Designing a minibinder against very short patch repair endonuclease

The target is very short patch repair endonuclease from Bifidobacterium, possibly a single domain of it.

Target sequence: MSHIRGKDTSIEVLVRSYLFRRGLRFRKNDRRYPGHPDVVLPKWRTIVFVNGCFWHAHANCKAFSRPKSNVEFWSVKLMRNGERDRLQHAQLVADGWRVIVVWECELAKPVREARLARLYDQITAMPDGQPGIIDDTIPAGGKGEPGTIV

Starting minibinder sequence: GAEELRRRFERLARRKLEEALAAGLTTAVELAFVPHSIMNEIIAEVERRLGNGRVSREYRREIVQILIEFQESLWEEVGEVAEREKRRRRQ

Predicted structure:
Amino acid sequence: MSHIRGKDTSIEVLVRSYLFRRGLRFRKNDRRYPGHPDVVLPKWRTIVFVNGCFWHAHANCKAFSRPKSNVEFWSVKLMRNGERDRLQHAQLVADGWRVIVVWECELAKPVREARLARLYDQITAMPDGQPGIIDDTIPAGGKGEPGTIV
Amino acid sequence: GAEELRRRFERLARRKLEEALAAGLTTAVELAFVPHSIMNEIIAEVERRLGNGRVSREYRREIVQILIEFQESLWEEVGEVAEREKRRRRQ
Repeated sequence: MSHIRGKDTSIEVLVRSYLFRRGLRFRKNDRRYPGHPDVVLPKWRTIVFVNGCFWHAHANCKAFSRPKSNVEFWSVKLMRNGERDRLQHAQLVADGWRVIVVWECELAKPVREARLARLYDQITAMPDGQPGIIDDTIPAGGKGEPGTIV
Repeated sequence: GAEELRRRFERLARRKLEEALAAGLTTAVELAFVPHSIMNEIIAEVERRLGNGRVSREYRREIVQILIEFQESLWEEVGEVAEREKRRRRQ
């Protein structure tokens, strides 16, 4: 997968542009919330994180490989990042938010449009929304038992 | 309540770190598995205690905040231990 720079659209912009075109309104990069989430949709009581697979240590991800250099530094940093993500998501759920995680690998061109359409449905399916974490990359057997703290 | 949980987390952390040092783990990478393992255990314990649905949303927030604070302090402590072990080996 090529590096996104300059004229390439970042995965965060891809997600926000899609949701805007579908008529959703949201706040972006809101620093008032744990993790400074990429998308905050108050009408739907929903928060969306758009995560790079390397930086957030996406488990069992084919697109993510272990660091090849400076392994000691990256191993420690990636462990802390994953823990921090879990705690920040748990804080948001405890505050009554539905949290949806969209991974970089889910936005690769062959699967991008289907994933974005599914994201829209995940946001709008239940206007009253129940707090929880939605991560489509977690096996179905864990659906009722996501790694949420709360 | 929440203060009891904080003390329990601290006792678990001390025990696990002592076990790691006794096993000869002294570098930053080796010791990093200690806080990672501890956080996994603590999160699982909290989920078990809170999963029965009998606690307020306010109490849930308090517990999550304690976990966030504990995670930061735990990683700081492990980093300090790793630095002390590094200096000891060079002396």

All structures and outcomes here come from computational prediction rather than measurement, and real binding may differ.

Variant 1. Trp75Phe altered a residue in the binder's third helix that lay against the target's Val76, Met79, Arg80 and Glu83 and hydrogen-bonded to Glu83. The variant ranked worse than the starting sequence, which remained the working design. It could not be placed reliably on the target. Phenylalanine is aromatic but smaller and lacks the indole NH, so either the broad ring or its hydrogen bond may have mattered.

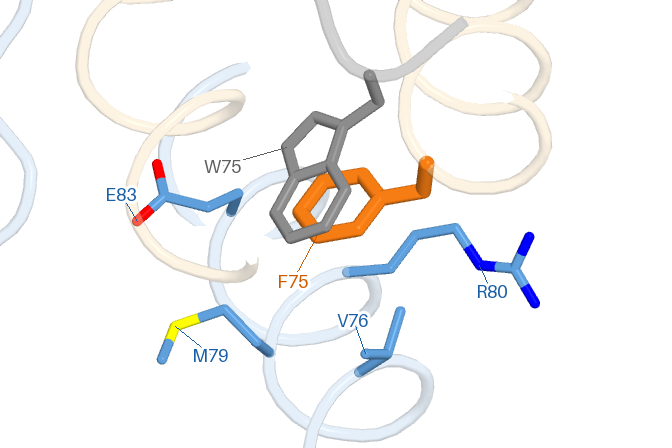
Trp75Phe beside target Val76, Met79, Arg80 and Glu83, with the old side chain gray, the new one orange and target residues blue. Throughout, dashed lines are the polar contacts of just the one model drawn; the description keeps to bonds found in a majority of the models.

Variant 2. Trp75Asp put a short acid in place of the same indole. Predicted binding was reduced, and Trp75 stayed. The placement was again uncertain. Like phenylalanine, aspartate offers less surface and no hydrogen bond donor, and its charge might also repel the target's Glu83.

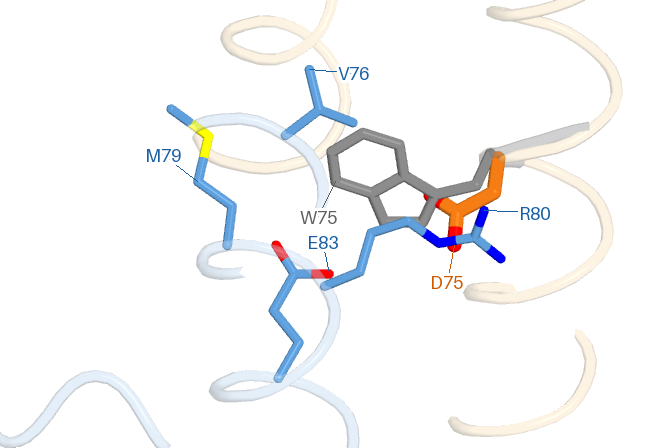
Trp75Asp overlaid on the earlier design's pose, with target Val76, Met79, Arg80 and Glu83.

Variant 3. Ala28Pro/Leu67Phe changed a second-helix alanine that grazed the target's Val76 and a third-helix leucine that rested on its Leu87. The pair was predicted to weaken binding and was discarded. No dependable arrangement emerged. Proline can disturb a helix and phenylalanine could crowd a leucine site, but their effects could not be separated.

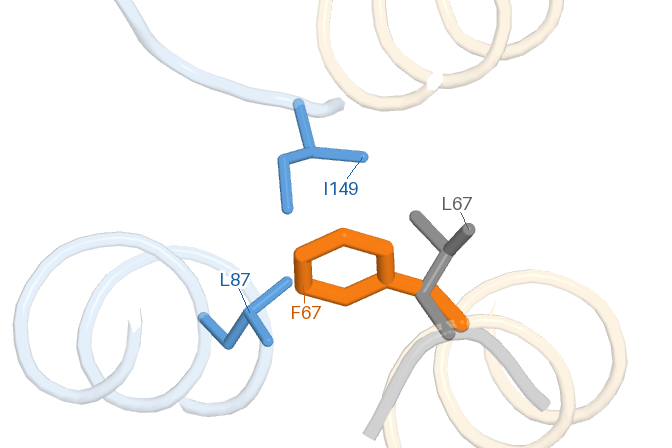
Leu67Phe overlaid on the earlier design's pose, with target Leu87 and Ile149.

Variant 4. Phe33Val replaced a second-helix ring that leaned on the target's Met79. This variant was expected to be a weaker binder and was not kept. Its position on the target was uncertain, though the short valine may simply have failed to reach the methionine.

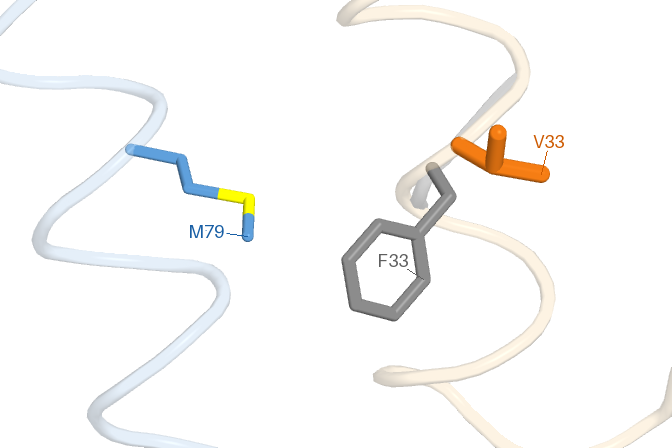
Phe33Val near target Met79.

Variant 5. Leu67Arg, on its own, changed the leucine touching the target's Leu87. It ranked worse, leaving the working design as it was. There was no trustworthy complex to inspect, but a charged side chain would plausibly be a poor substitute in a leucine-to-leucine contact.

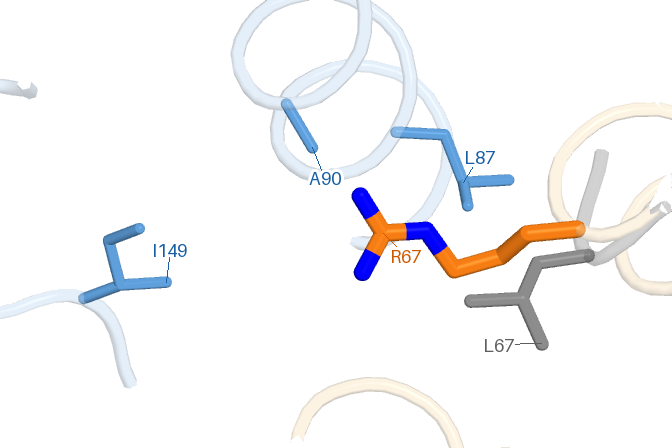
Leu67Arg with target Leu87, Ala90 and Ile149.

Variant 6. Glu47Ala trimmed a second-helix glutamate that only brushed the target's Pro146. The mutation was predicted to diminish binding and was dropped. The variant had no well-defined placement, and the glutamate's faint contact did not explain the loss.

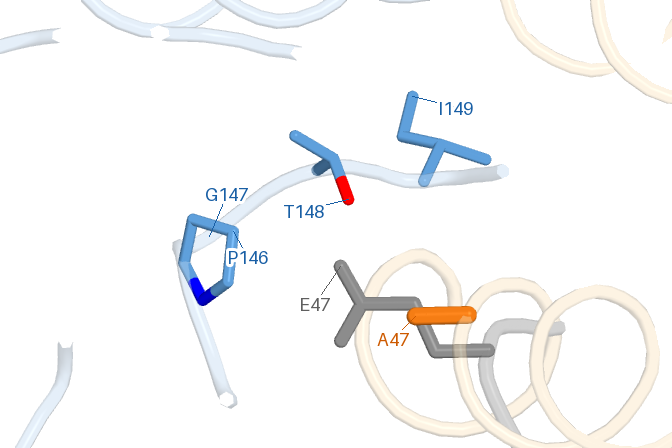
Glu47Ala overlaid on the earlier design's pose, with target Pro146, Gly147, Thr148 and Ile149.

Variant 7. Glu47Phe exchanged that same glutamate for an aromatic ring. Predicted binding was greatly improved, and this became the working design. The binder shifted, with Phe47 settling against the target's His89, Ala90 and Ile133, while the binder's Leu50 gained contact with Ala94. A large nonpolar side chain apparently covered a patch that glutamate left unused and alanine was too small to fill.

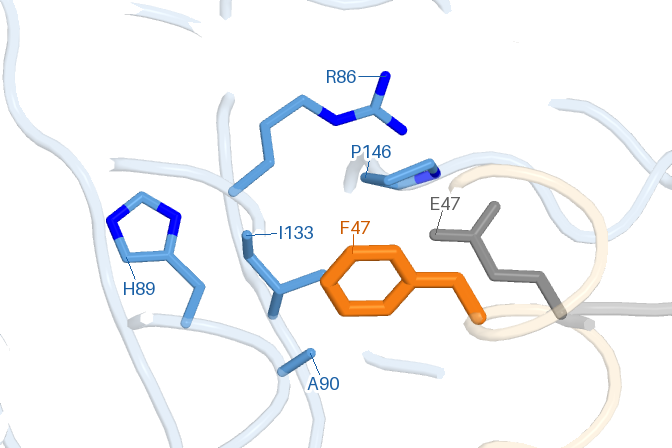
Glu47Phe, with the old binder overlaid on the new pose, beside target Arg86, His89, Ala90, Ile133 and Pro146.

Variant 8. Arg60Leu changed a third-helix arginine that lay along the target's Ala94. The variant ranked worse than the working design, so Arg60 was retained. Leucine scarcely reached Ala94, and the binder moved: its Ala28 met the target's Glu72, forming a backbone hydrogen bond, and its Glu45 met Ile149. These gains evidently did not compensate, perhaps because arginine's long stem suited the original seating.

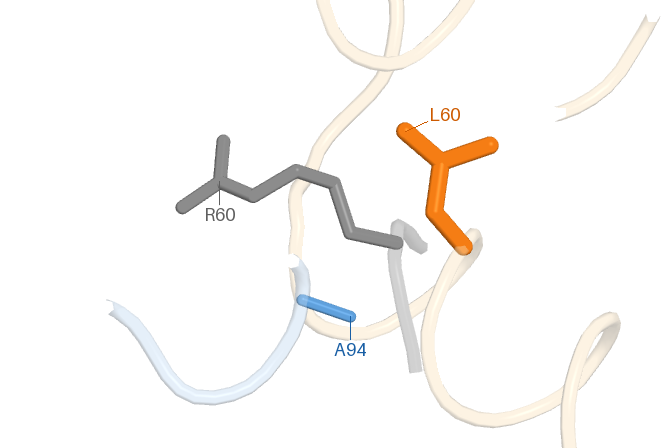
Arg60Leu near target Ala94.

Variant 9. Ala44Asp replaced a second-helix alanine in marginal contact with the target's Arg86. It was predicted to strengthen binding and joined Phe47 in the working design. Asp44 formed a salt bridge with Arg86 and touched the target's Lys143. Placing a negative charge beside these basic residues was the likely benefit.

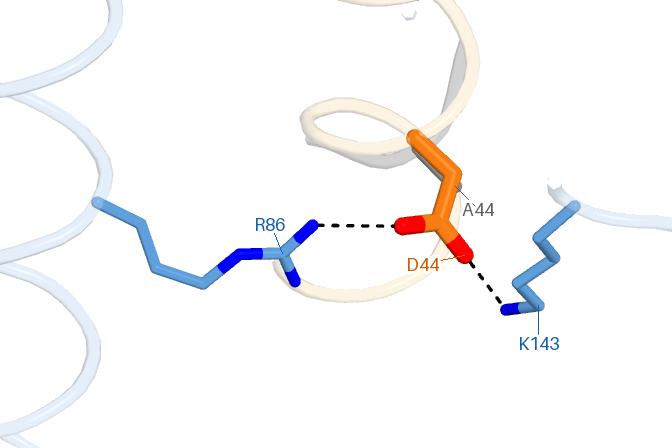
Ala44Asp with target Arg86 and Lys143.

Variant 10. Asn40Trp, one helical turn away, replaced an asparagine that hydrogen-bonded to the target's Arg86. The result was expected to be a much weaker binder and was set aside. Tryptophan spread across the target's Arg86, Lys143, Gly144, Glu145 and Pro146, but the hydrogen bond vanished, and the binder's His36 no longer nestled against Glu83. The extra bulk seemingly came at the expense of more valuable interactions.

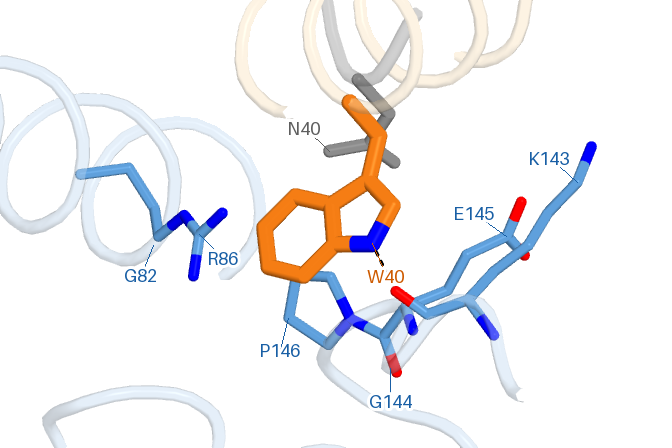
Asn40Trp with target Gly82, Arg86 and Lys143 through Pro146.

Variant 11. Phe33Leu returned to the ring lying on the target's Met79. Predicted binding was essentially unchanged, and the working design kept phenylalanine. Leucine preserved the methionine contact, and the binder's Ala32 now touched the target's Val76. Together with the earlier valine, this suggested that reach mattered more than aromaticity.

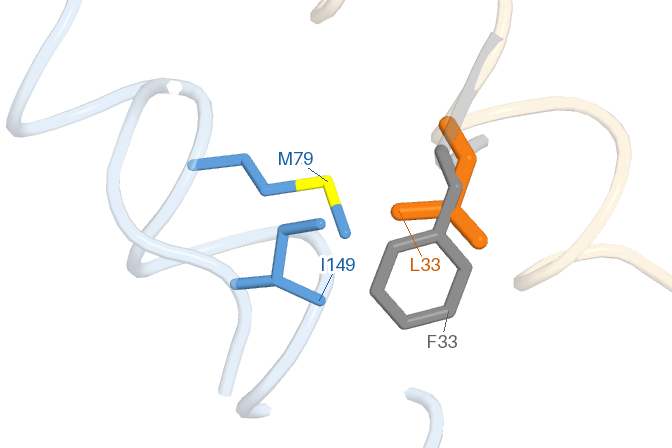
Phe33Leu with target Met79 and Ile149.

Variant 12. Arg57Gln/Arg60His changed two third-helix arginines, the first hydrogen-bonded to the backbone of the target's Asp95 and the second resting on Ala94. The variant ranked far worse and was not carried forward. Gln57 touched Ala94 and bonded to its backbone instead, while His60 met Val93 and Ala94. The binder's Leu50 lost both Ala90 and Ala94, although its Ala28 gained Glu72 and its Trp75 gained Met79. Losing the Leu50 contacts, or positive charge near Asp95, may have been costly, but neither mutation could be singled out.

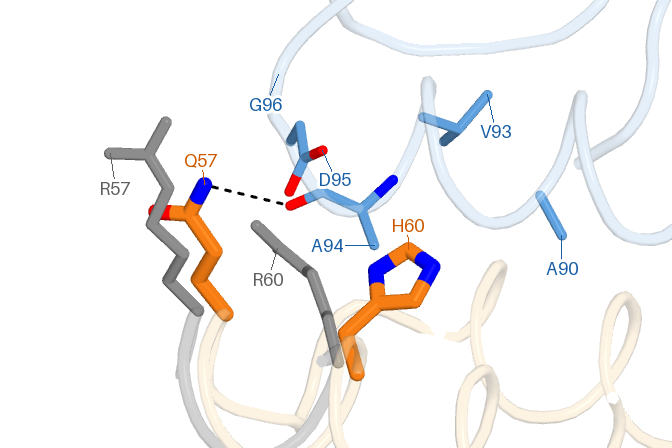
Arg57Gln/Arg60His with target Ala90 and Val93 through Gly96.

Variant 13. Phe33Arg/Pro35Ala changed the ring on the target's Met79 and a second-helix proline that skimmed Glu83. The pair was predicted to boost binding, and both mutations entered the working design. Arg33 still lay against Met79, and Ala35 remained at the fringe of Glu83, so the contacts did not explain the gain. Arginine's long stem may have stood in for the ring, and removing proline may have steadied the helix, but neither was tested alone.

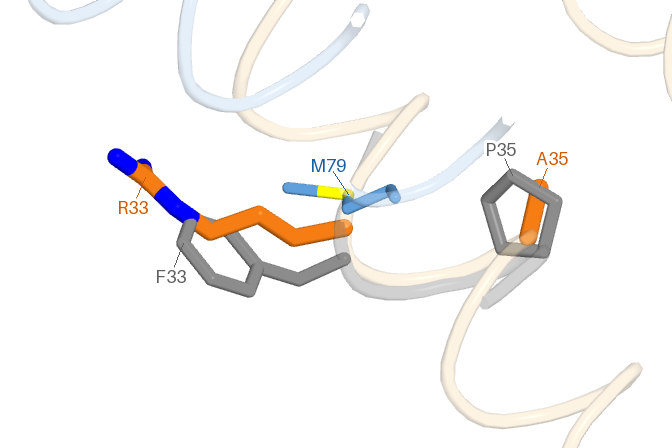
Phe33Arg/Pro35Ala with target Met79.

Variant 14. Ala35Val enlarged the new alanine, which made only glancing contact with the target's Glu83. The variant ranked about the same, so Ala35 stayed. Valine was just as peripheral, suggesting that this side chain contributed little directly to the interface.

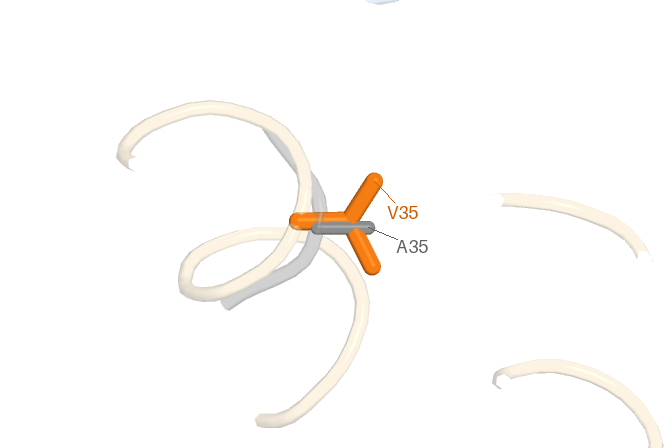
Ala35Val, with no target residue close enough to be drawn.

Variant 15. Arg57Lys/Arg60Met revisited the arginine that touched the target's Asp95 and bonded to its backbone, along with the one on Ala94. Predicted binding was reduced, and both arginines were retained. Lys57 and Met60 kept contact with those residues, but the hydrogen bond disappeared. The binder's Arg33 left Met79 and its Ile68 left Gln91, while its Ala28 met Glu72, Ile43 met Glu83, and Gln71 bonded to the Arg80 backbone. Since lysine preserved the charge at 57, that charge alone seemed insufficient, though Met60 could equally have been responsible.

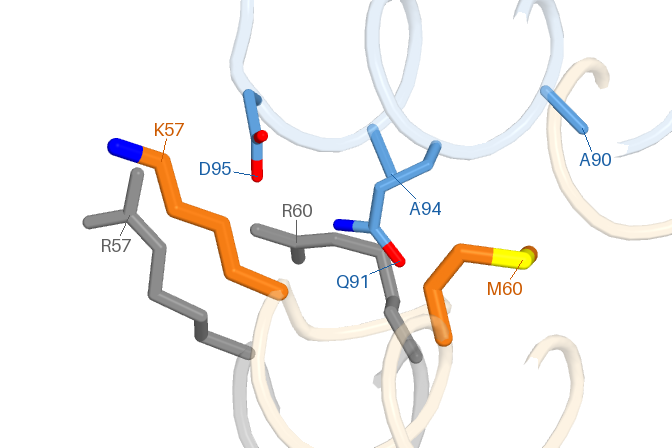
Arg57Lys/Arg60Met, with the old binder overlaid on the new pose, beside target Ala90, Gln91, Ala94 and Asp95.

Variant 16. His36Val replaced a second-helix histidine that contacted the target's Met79 and Glu83 and hydrogen-bonded to the latter. It was predicted to weaken binding sharply and was rejected. Valine touched only Met79, and the binder's Ile68 lost the target's Leu87. The missing polar partner for Glu83 was a likely cause.

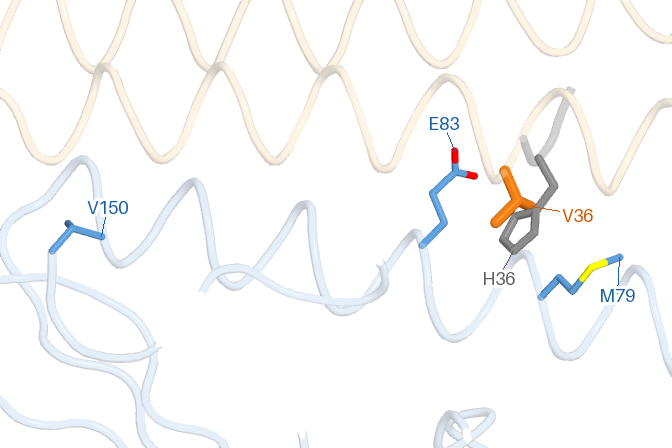
His36Val with target Met79, Glu83 and Val150.

The best design overall was variant 13, which carried Phe33Arg/Pro35Ala/Ala44Asp/Glu47Phe. It ranked far better than the starting sequence, and its interface was predicted with confidence.

Final sequence: GAEELRRRFERLARRKLEEALAAGLTTAVELARVAHSIMNEIIDEVFRRLGNGRVSREYRREIVQILIEFQESLWEEVGEVAEREKRRRRQ

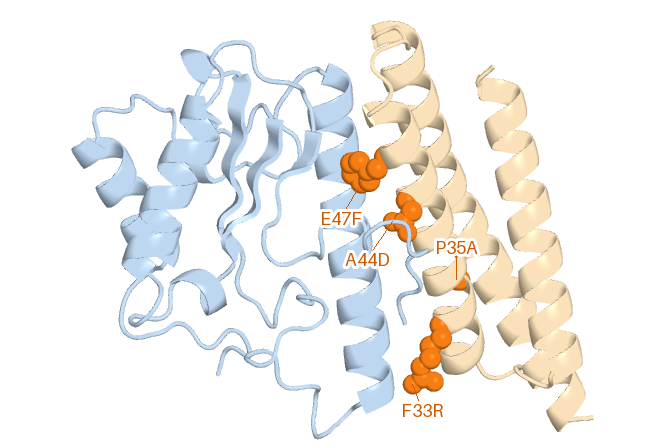
The whole final complex, with the target pale blue, the binder pale orange and side chains that differ from the start as orange spheres.

Against this target, the predictions favored a binder whose second and third helices covered the helical surface from Glu72 to Asp95. The largest gain came from a bulky nonpolar residue, phenylalanine, at binder position 47, facing the target's His89, Ala90 and Ile133, with the binder's Leu50 alongside on Ala90, Val93 and Ala94. The target's Leu87 was covered by the binder's Ile43, Leu67 and Ile68. Its Met79 accepted phenylalanine, leucine or, alongside Ala35, arginine at position 33.

The target's charged residues called for matched polar partners. Glu83 took hydrogen bonds from the binder's His36, Gln71 and Trp75, and Arg86 paired with its Asn40 and Asp44. Around the target's Ala94 and Asp95, the predictions preferred arginines at binder positions 57 and 60, while the untested Arg61 supplied a salt bridge.

The changes to avoid, according to the predictions, were shrinking Trp75 or His36, putting a side chain as short as valine at 33 or alanine at 47, placing arginine at 67, and replacing the arginines at 57 and 60. Bulk at position 40 was also disfavored, since broader contact there did not appear to make up for a lost hydrogen bond.